The target is a G3E family GTPase from Gemmiger formicilis.

Target sequence: MFTSWGHETAHKYSHDELESILTTLDSGEYGAVLRAKGIVDGGDTWYEFDMVPGEHEIRTCGPDVTGKVCVIGSQLKEHEVEELFHA

Starting nanobody, numbered sequentially along the chain: QVQLVESGGGLVQAGDSLRLACAASGIKINILPMGWFRQAPGKEREYIARISSDGSDTYYADSVKGRYTISRDNAKNTAYLQMNSLKPEDTANYYCAAAMLEQYLVRESDYDYWGQGTQVTVSS

Predicted structure:
């Protein structure tokens, strides 16, 4: 059974920060992640990201009202995922 | 295995009502926005309705506004589409979909998981 964790976030993420977060999620440290997806404020620009096991992509995009992130997986350590995203 | 399975389609007369269900398995949908699309023969799939993850916000395409109601029961892991005052023009395959993000949700590309569809045929 997969569950999902999702959050709105006002945190501003650099590209390097997003790379680190997605790499950490892919490690299995916070549960078996099936997919992660988001659109977030990066300060000077906005980013969208998409992650599946073994690969991810971060792209620049237009702004939204607030940042949004979602992680789908099994046995997710939701508190740790929330802290990882500063959500 | 993540699956969305639609049910409740069938053949009805113009003016009738139908209720479609979209049962999710392999994933809990309690934080996922859900949508319904339809595809008439020879046409592209079109957006018809969406509902926020907690059910508090619903939105409808103009073609169905006032006649269709989207709802969800997160405890049953199921979304619903109530269709009233059906017209022959409503004849289509109806698809449910789930999105990971509450962003736009009016395009097929905004949704990450899709059902196989259920046929609704409305005769005059």
């Amino acid at each position: 059974m997969f569950t999902s964790w999702g959050h709105e976030t006002a945190h501003k993420y650099s590209h390097d920060e997003l790379e680190s977060i997605l790499t950490t999620l892919d490690s299995g440290e916070y549960g078996a992640v099936l997919r992660a997806k988001g659109i977030v404020d990066g300060g000077d620009t906005w980013y969208e990201f998409d992650m599946v096991p073994g690969e991810h992509e971060i792209r620049t995009c237009g702004p939204d009202v607030t940042g949004k992130v979602c992680v789908i997986g099994s046995q997710l350590k939701e508190h740790e995922v929330e802290e990882l995203f500063h959500a | 295995q993540v699956q969305l399975v639609e049910s409740g389609g069938g053949l009805v007369q113009a003016g009738d009502s139908l209720r479609l269900a979209c049962a999710a398995s392999g994933i809990k949908i309690n934080i996922l926005p859900m949508g319904w699309f339809r595809q008439a023969p020879g046409k592209e799939r079109e957006y018809i309705a969406r509902i926020s993850s907690d059910g508090s916000d619903t939105y409808y395409a103009d073609s169905v506004k006032g006649r269709y109601t989207i709802s969800r029961d997160n405890a049953k892991n199921t979304a619903y589409l109530q269709m009233n005052s059906l017209k022959p023009e409503d004849t289509a395959n109806y698809y449910c979909a789930a999105a990971m993000l509450e962003q736009y949700l009016v395009r097929e590309s905004d949704y990450d998981y899709w059902g196989q569809g259920t046929q609704v045929t409305v005769s005059s």

Every structure and every effect on binding described here is a computed prediction, plausible but not measured.

## Variant 1: p.Asp112Trp

With p.Asp112Trp, predicted affinity is much lower than for the starting design. The binder's Asp112, in CDR3, forms salt bridges with Arg35 and Lys37, which lie on a strand of the target. Tryptophan replaces that small, negatively charged side chain with a large neutral ring, and the variant has no reliable binding pose. Lost charge pairing is a likely cause, though the added bulk may also matter. The starting design remains the running best.

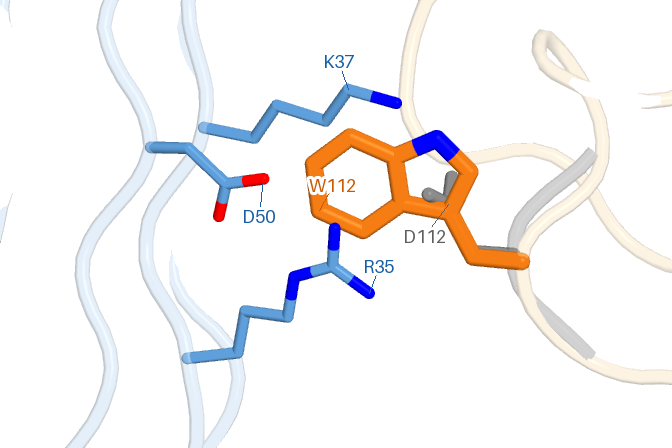
p.Asp112Trp laid onto the earlier design's pose, with the old side chain in gray, the new one in orange, and target Arg35, Lys37 and Asp50 in blue. Throughout, dashed lines are the polar contacts of just the one model drawn; a bond that most other predictions lack is treated as absent in the text.

## Variant 2: p.Ile31Phe

The CDR1 substitution p.Ile31Phe gives higher predicted affinity. The binder's Ile31 rests against target Ser4 and Trp5, whereas Phe31 only grazes Ser4, so direct contact does not explain the gain. Elsewhere, the binder's Asp112 now packs against target Lys37 in addition to pairing with its charge. The aromatic ring may help indirectly, by changing how the loops sit. This variant becomes the running best, and Phe31 is carried forward.

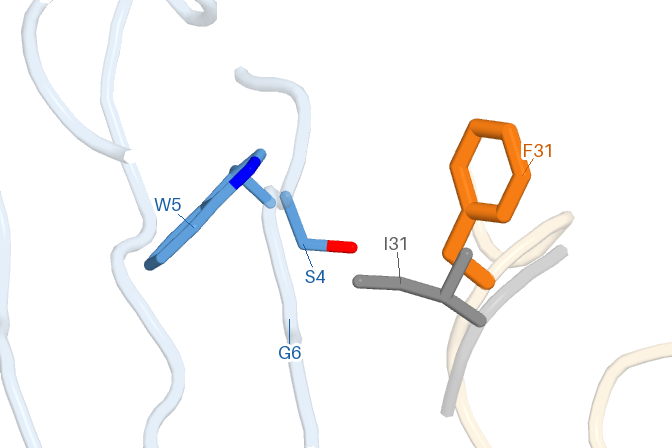
p.Ile31Phe, shown with target Ser4, Trp5 and Gly6.

## Variant 3: p.Glu102Trp

Predicted affinity is lower with p.Glu102Trp than for the running best. In CDR3, the binder's Glu102 makes only glancing contact with target Lys68, and the much larger tryptophan does no more. The contacts therefore offer little explanation. Glutamate may benefit from a loose attraction to the positive lysine, which a neutral ring would forfeit. Glu102 stays.

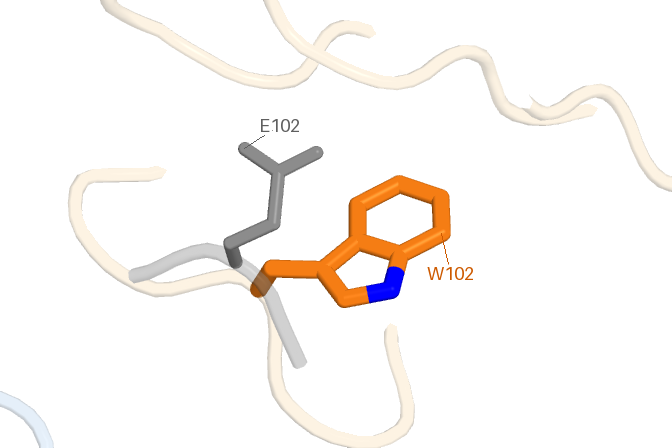
p.Glu102Trp, with no target residue near enough to be drawn.

## Variant 4: p.Ile27Tyr + p.Met100Tyr

Combining p.Ile27Tyr + p.Met100Tyr makes predicted affinity much lower. The binder's Ile27, in CDR1, packs against target Phe2 and Ile72. Its Met100, in CDR3, lies across target Arg35, Ala36, Lys37, Cys70 and Ile72, a surface to which flexible methionine can mold itself.

With tyrosine at both positions, no convincing complex emerges. The rigid rings may crowd the area around target Ile72, but the effects of the two substitutions cannot be separated. Neither is kept.

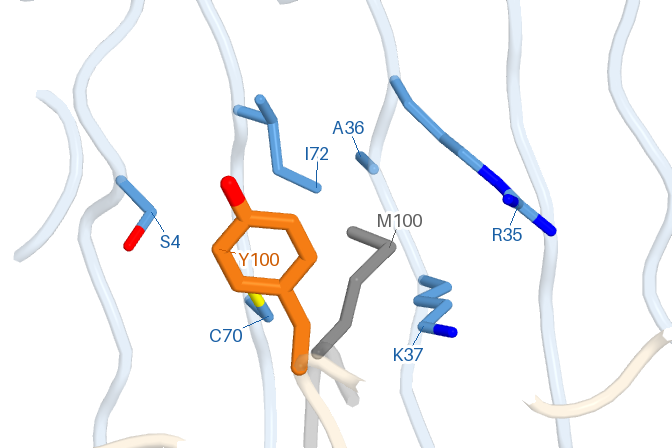
p.Met100Tyr among target Ser4, Arg35, Ala36, Lys37, Cys70 and Ile72.

## Variant 5: p.Phe31Ser + p.Leu101Met

For p.Phe31Ser + p.Leu101Met, predicted affinity falls far below that of the running best. The binder's Ser31 brushes target Ser4 just as Phe31 does. In CDR3, Leu101 packs against target Lys37, Gly38, Lys68 and Val69, while Met101 trades the Val69 contact for one with Ile39.

These modest shifts do not clearly account for so large a drop. Branched leucine may fit this patch better than linear methionine, or losing the ring at position 31 may unsettle CDR1. The running best is unchanged.

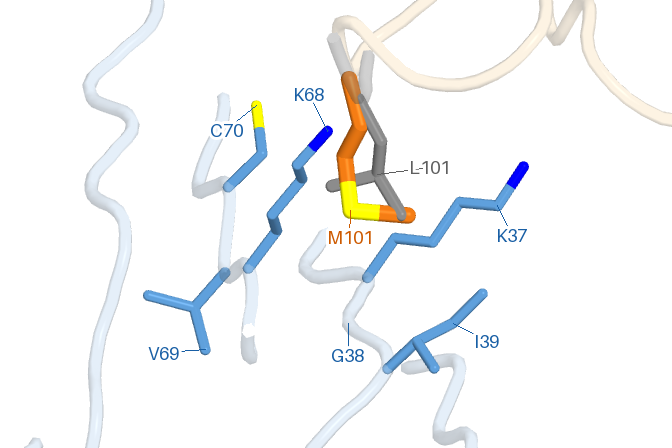
p.Leu101Met against target Lys37, Gly38, Ile39, Lys68, Val69 and Cys70.

## Variant 6: p.Lys28Gln

After p.Lys28Gln, predicted affinity is about the same. In the running best, Lys28 of CDR1 lies against target Met1 and Thr3 and makes a backbone-to-backbone hydrogen bond with target Phe2. Gln28 preserves all of this. A main-chain bond needs no particular side chain, and glutamine is long enough to offer similar packing, so the positive charge appears dispensable. With no clear gain, Lys28 is retained.

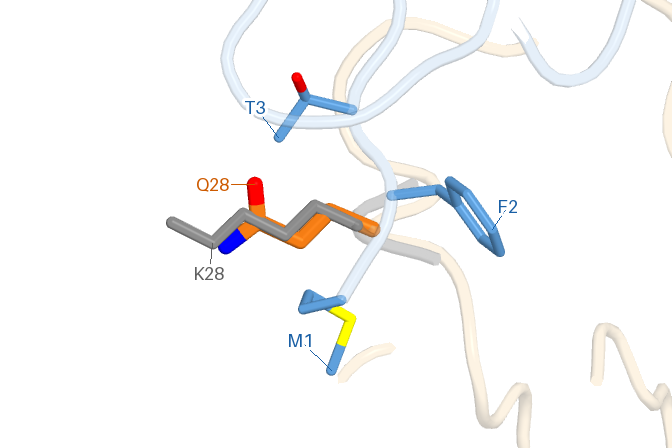
p.Lys28Gln beside target Met1, Phe2 and Thr3.

## Variant 7: p.Gly26Gln + p.Leu101Val

The pair p.Gly26Gln + p.Leu101Val has much lower predicted affinity. In CDR1, the binder's Gln26 keeps the backbone hydrogen bond that Gly26 makes with target Phe2. Val101 still reaches target Lys37 and Lys68 but loses leucine's contacts with Gly38 and Val69. The binder's Glu102 gains a hydrogen bond involving the backbone with target Lys68, which evidently does not compensate.

Valine is a carbon shorter than leucine and may leave the patch underfilled, although a cost from Gln26 cannot be excluded. Both substitutions are dropped.

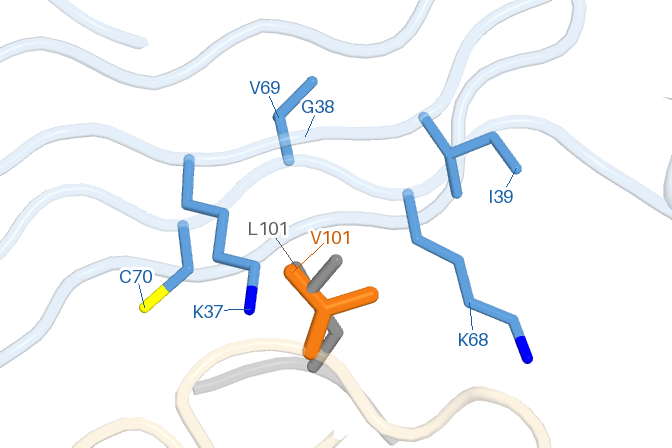
p.Leu101Val, shown with target Lys37, Gly38, Ile39, Lys68, Val69 and Cys70.

## Variant 8: p.Ile27Ser + p.Glu102His

Predicted affinity is far lower for p.Ile27Ser + p.Glu102His. The binder's Ile27 provides a hydrophobic link between target Phe2 and Ile72, while Glu102 only skirts target Lys68. The variant cannot be placed on the target with confidence.

Small, polar serine is a poor substitute for that hydrophobic packing, making it a plausible culprit. However, histidine also removes the negative charge at position 102 and may share responsibility. The running best stands.

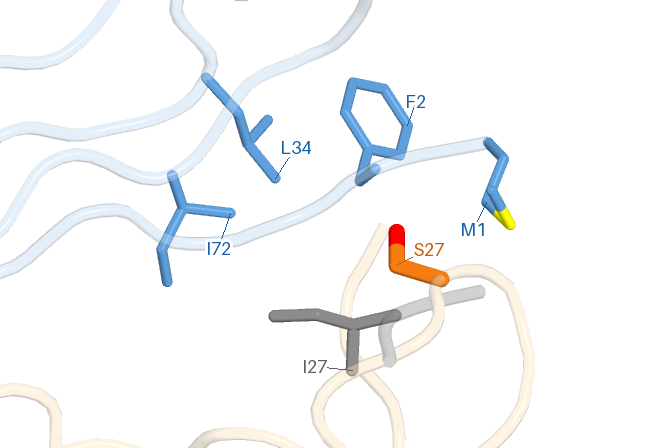
p.Ile27Ser near target Met1, Phe2, Leu34 and Ile72.

## Variant 9: p.Lys28Met + p.Asp112Asn

With p.Lys28Met + p.Asp112Asn, predicted affinity is again much lower. The modelled pose becomes uncertain, so neither the binder's position 28 contacts with target Met1, Phe2 and Thr3 nor those of position 112 can be traced.

Asparagine is nearly the size of aspartate but has no charge with which to form salt bridges to target Arg35 and Lys37. Since position 28 tolerates glutamine, suspicion falls mainly on Asn112, though Met28 is untested alone. Neither is carried forward.

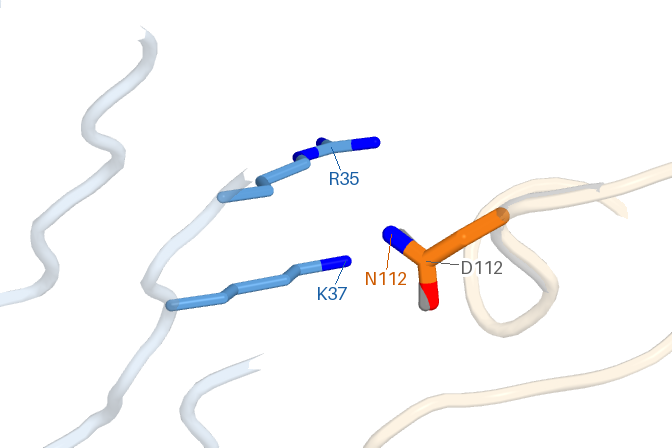
p.Asp112Asn laid onto the earlier design's pose, next to target Arg35 and Lys37.

## Variant 10: p.Glu102Pro

The single substitution p.Glu102Pro lowers predicted affinity. The binder's Pro102 actually packs against target Lys68, which Glu102 merely grazes, so closer contact is not necessarily an improvement. Like tryptophan, proline removes the negative charge near that lysine, a possible common cause for both results. It also restricts the backbone and may strain CDR3. Glu102 remains in the running best.

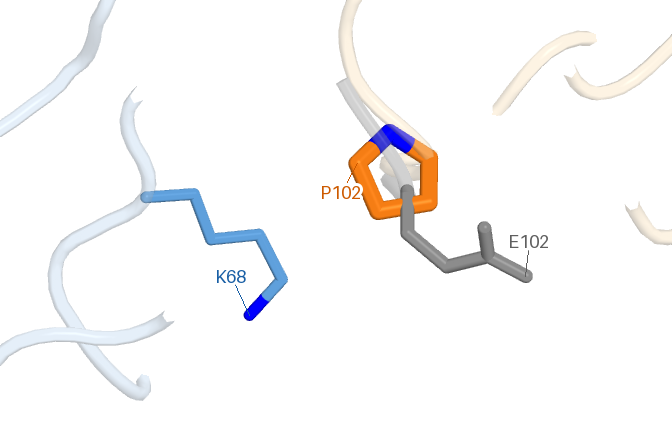
p.Glu102Pro alongside target Lys68.

## Variant 11: p.Glu102Asn + p.Asp112Trp

Predicted affinity drops steeply with p.Glu102Asn + p.Asp112Trp. The binder loses one acidic side chain near target Lys68 and another that pairs with target Arg35 and Lys37, and no dependable pose is found. Trp112 alone has the same effect on the starting design, so it is probably sufficient here. Little can be concluded about Asn102, and both substitutions are set aside.

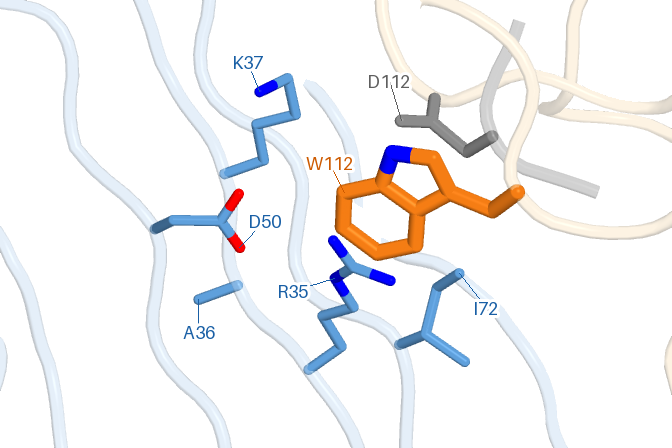
p.Asp112Trp, shown with target Arg35, Ala36, Lys37, Asp50 and Ile72.

## Variant 12: p.Gly26Asp + p.Met100Lys

The variant p.Gly26Asp + p.Met100Lys shows much lower predicted affinity. In the running best, Gly26 bonds to the backbone of target Phe2, and Met100 covers target Arg35, Ala36, Lys37, Cys70 and Ile72. The new variant has no well-defined position on the target.

Lysine is long and flexible like methionine, but it would bring a positive charge onto a partly hydrophobic surface flanked by positive residues. That mismatch is a reasonable explanation, although Asp26 may contribute. The running best is retained.

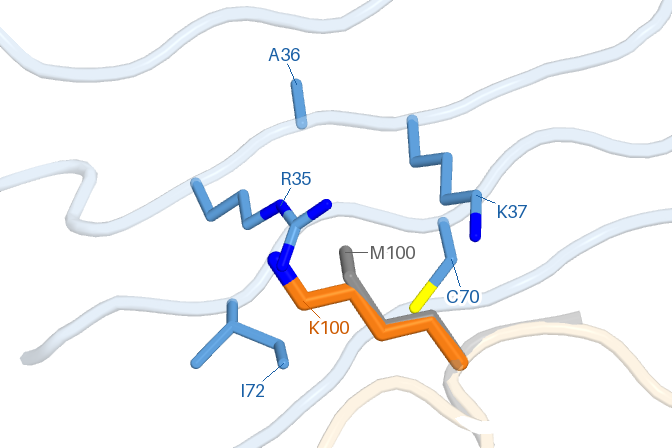
p.Met100Lys laid onto the earlier design's pose, among target Arg35, Ala36, Lys37, Cys70 and Ile72.

## Variant 13: p.Leu32Lys + p.Asp112Gly

Introducing p.Leu32Lys + p.Asp112Gly leaves predicted affinity far lower. The binder's Leu32, in CDR1, has only marginal contact with target Ser4, whereas glycine at position 112 removes the whole side chain that pairs with target Arg35 and Lys37. No credible pose results.

Lys32 may carry its own cost. Still, large, similar-sized and minimal replacements for Asp112 all accompany the same loss of pose, which points to the missing charge. Neither substitution is adopted.

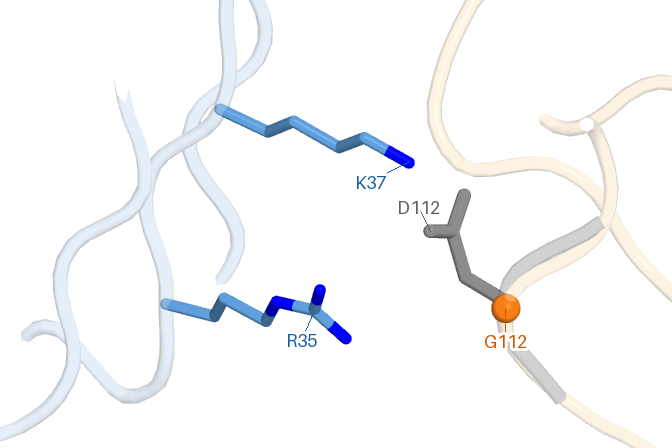
p.Asp112Gly laid onto the earlier design's pose, facing target Arg35 and Lys37.

## Variant 14: p.Tyr113Gln

On its own, p.Tyr113Gln gives much lower predicted affinity. The binder's Tyr113, in CDR3, packs against target Ile72, while Gln113 makes no consistent contact with the target. A broad aromatic ring can cover a hydrophobic side chain in a way that a flexible, polar amide presumably cannot. Because nothing else is substituted, this is direct evidence that Tyr113 matters in the predictions, and it stays.

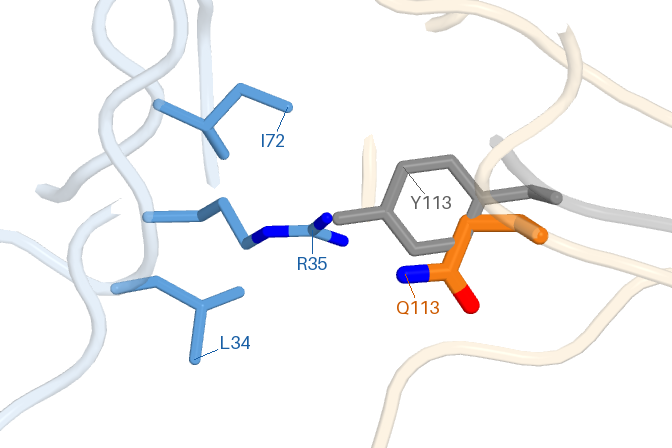
p.Tyr113Gln near target Leu34, Arg35 and Ile72.

## Variant 15: p.Gly26Ser + p.Phe31His

Predicted affinity is higher with p.Gly26Ser + p.Phe31His. The binder's Ser26 keeps the backbone hydrogen bond to target Phe2, and His31 touches target Ser4 as lightly as Phe31 does, so the contacts do not explain the improvement.

Serine is less flexible than glycine and might steady CDR1, while histidine retains a flat ring but is more polar, which could suit the edge of an interface. Neither can be credited separately. Both are carried forward in the new running best.

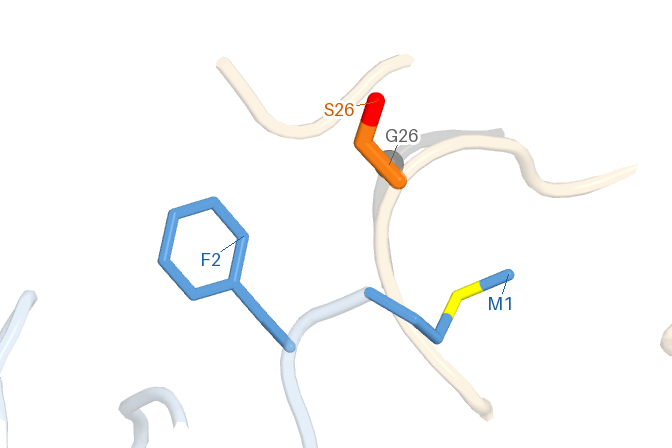
p.Gly26Ser beside target Met1 and Phe2.

## Variant 16: p.Leu101Gln + p.Tyr113Ile

Against this running best, p.Leu101Gln + p.Tyr113Ile has much lower predicted affinity. The binder's Leu101 here packs against target Lys37, Gly38, Ile39, Lys68 and Val69, but polar Gln101 only brushes Lys37 and Ile39. Ile113, though hydrophobic, scarcely reaches target Ile72.

Other CDR3 residues gain contacts: Gln103 packs against target Lys68, and Tyr104 both packs against and hydrogen-bonds to target Asp64. These apparently cannot offset the weaker packing at positions 101 and 113, whose separate costs are unknown. Neither substitution is kept.

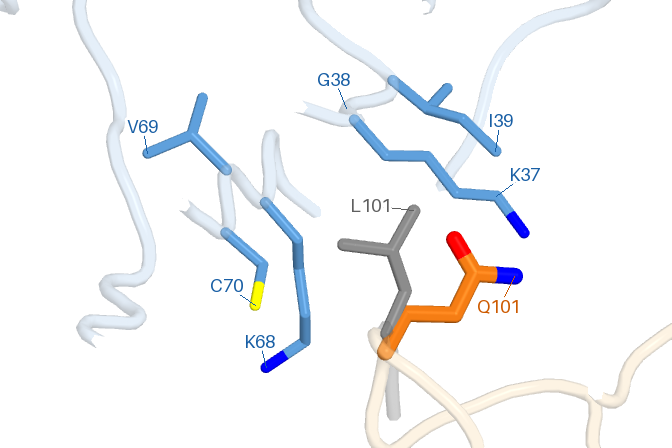
p.Leu101Gln, shown with target Lys37, Gly38, Ile39, Lys68, Val69 and Cys70.

## The final design

The best design overall is variant 15, which differs from the start by p.Gly26Ser + p.Ile31His. Its predicted affinity is much higher than that of the starting nanobody, and its interface is modelled with confidence.

Final sequence: QVQLVESGGGLVQAGDSLRLACAASSIKINHLPMGWFRQAPGKEREYIARISSDGSDTYYADSVKGRYTISRDNAKNTAYLQMNSLKPEDTANYYCAAAMLEQYLVRESDYDYWGQGTQVTVSS

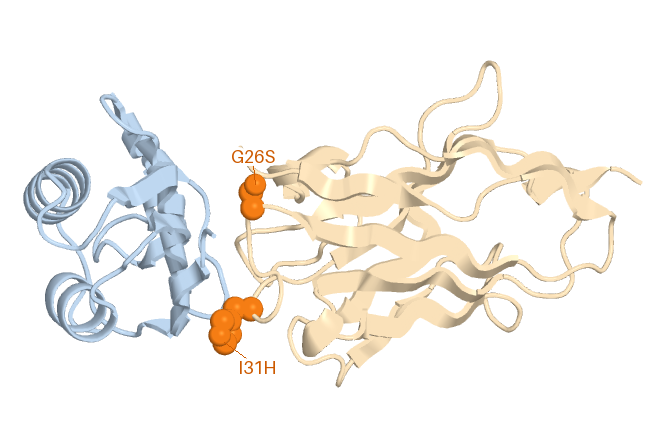
The whole final complex, with the target in pale blue, the binder in pale orange, and the side chains that differ from the start as orange spheres.

## What the predictions favor

In CDR3, the predictions favor a negative charge at binder position 112, where aspartate pairs with target Arg35 and Lys37. They also favor flexible, nonpolar Met100 over the surface around target Ala36, Cys70 and Ile72, branched Leu101 against the Gly38 and Val69 patch, and aromatic Tyr113 on Ile72. Peripheral Glu102 is preferred to tryptophan or proline.

In CDR1, binder positions 26 and 28 hold target Phe2 through backbone hydrogen bonds, with hydrophobic Ile27 between them packing on Phe2 and Ile72. Position 28 accepts lysine or glutamine. The gains come from this loop, with a ring at position 31 and, best of all, His31 paired with Ser26, even though neither adds direct contact.

The predictions argue against neutralizing Asp112, replacing the Tyr113 ring, or putting polar, charged, shorter or bulkier side chains at positions 27, 100 and 101. The evidence for those last three positions is less certain, because it comes entirely from paired substitutions.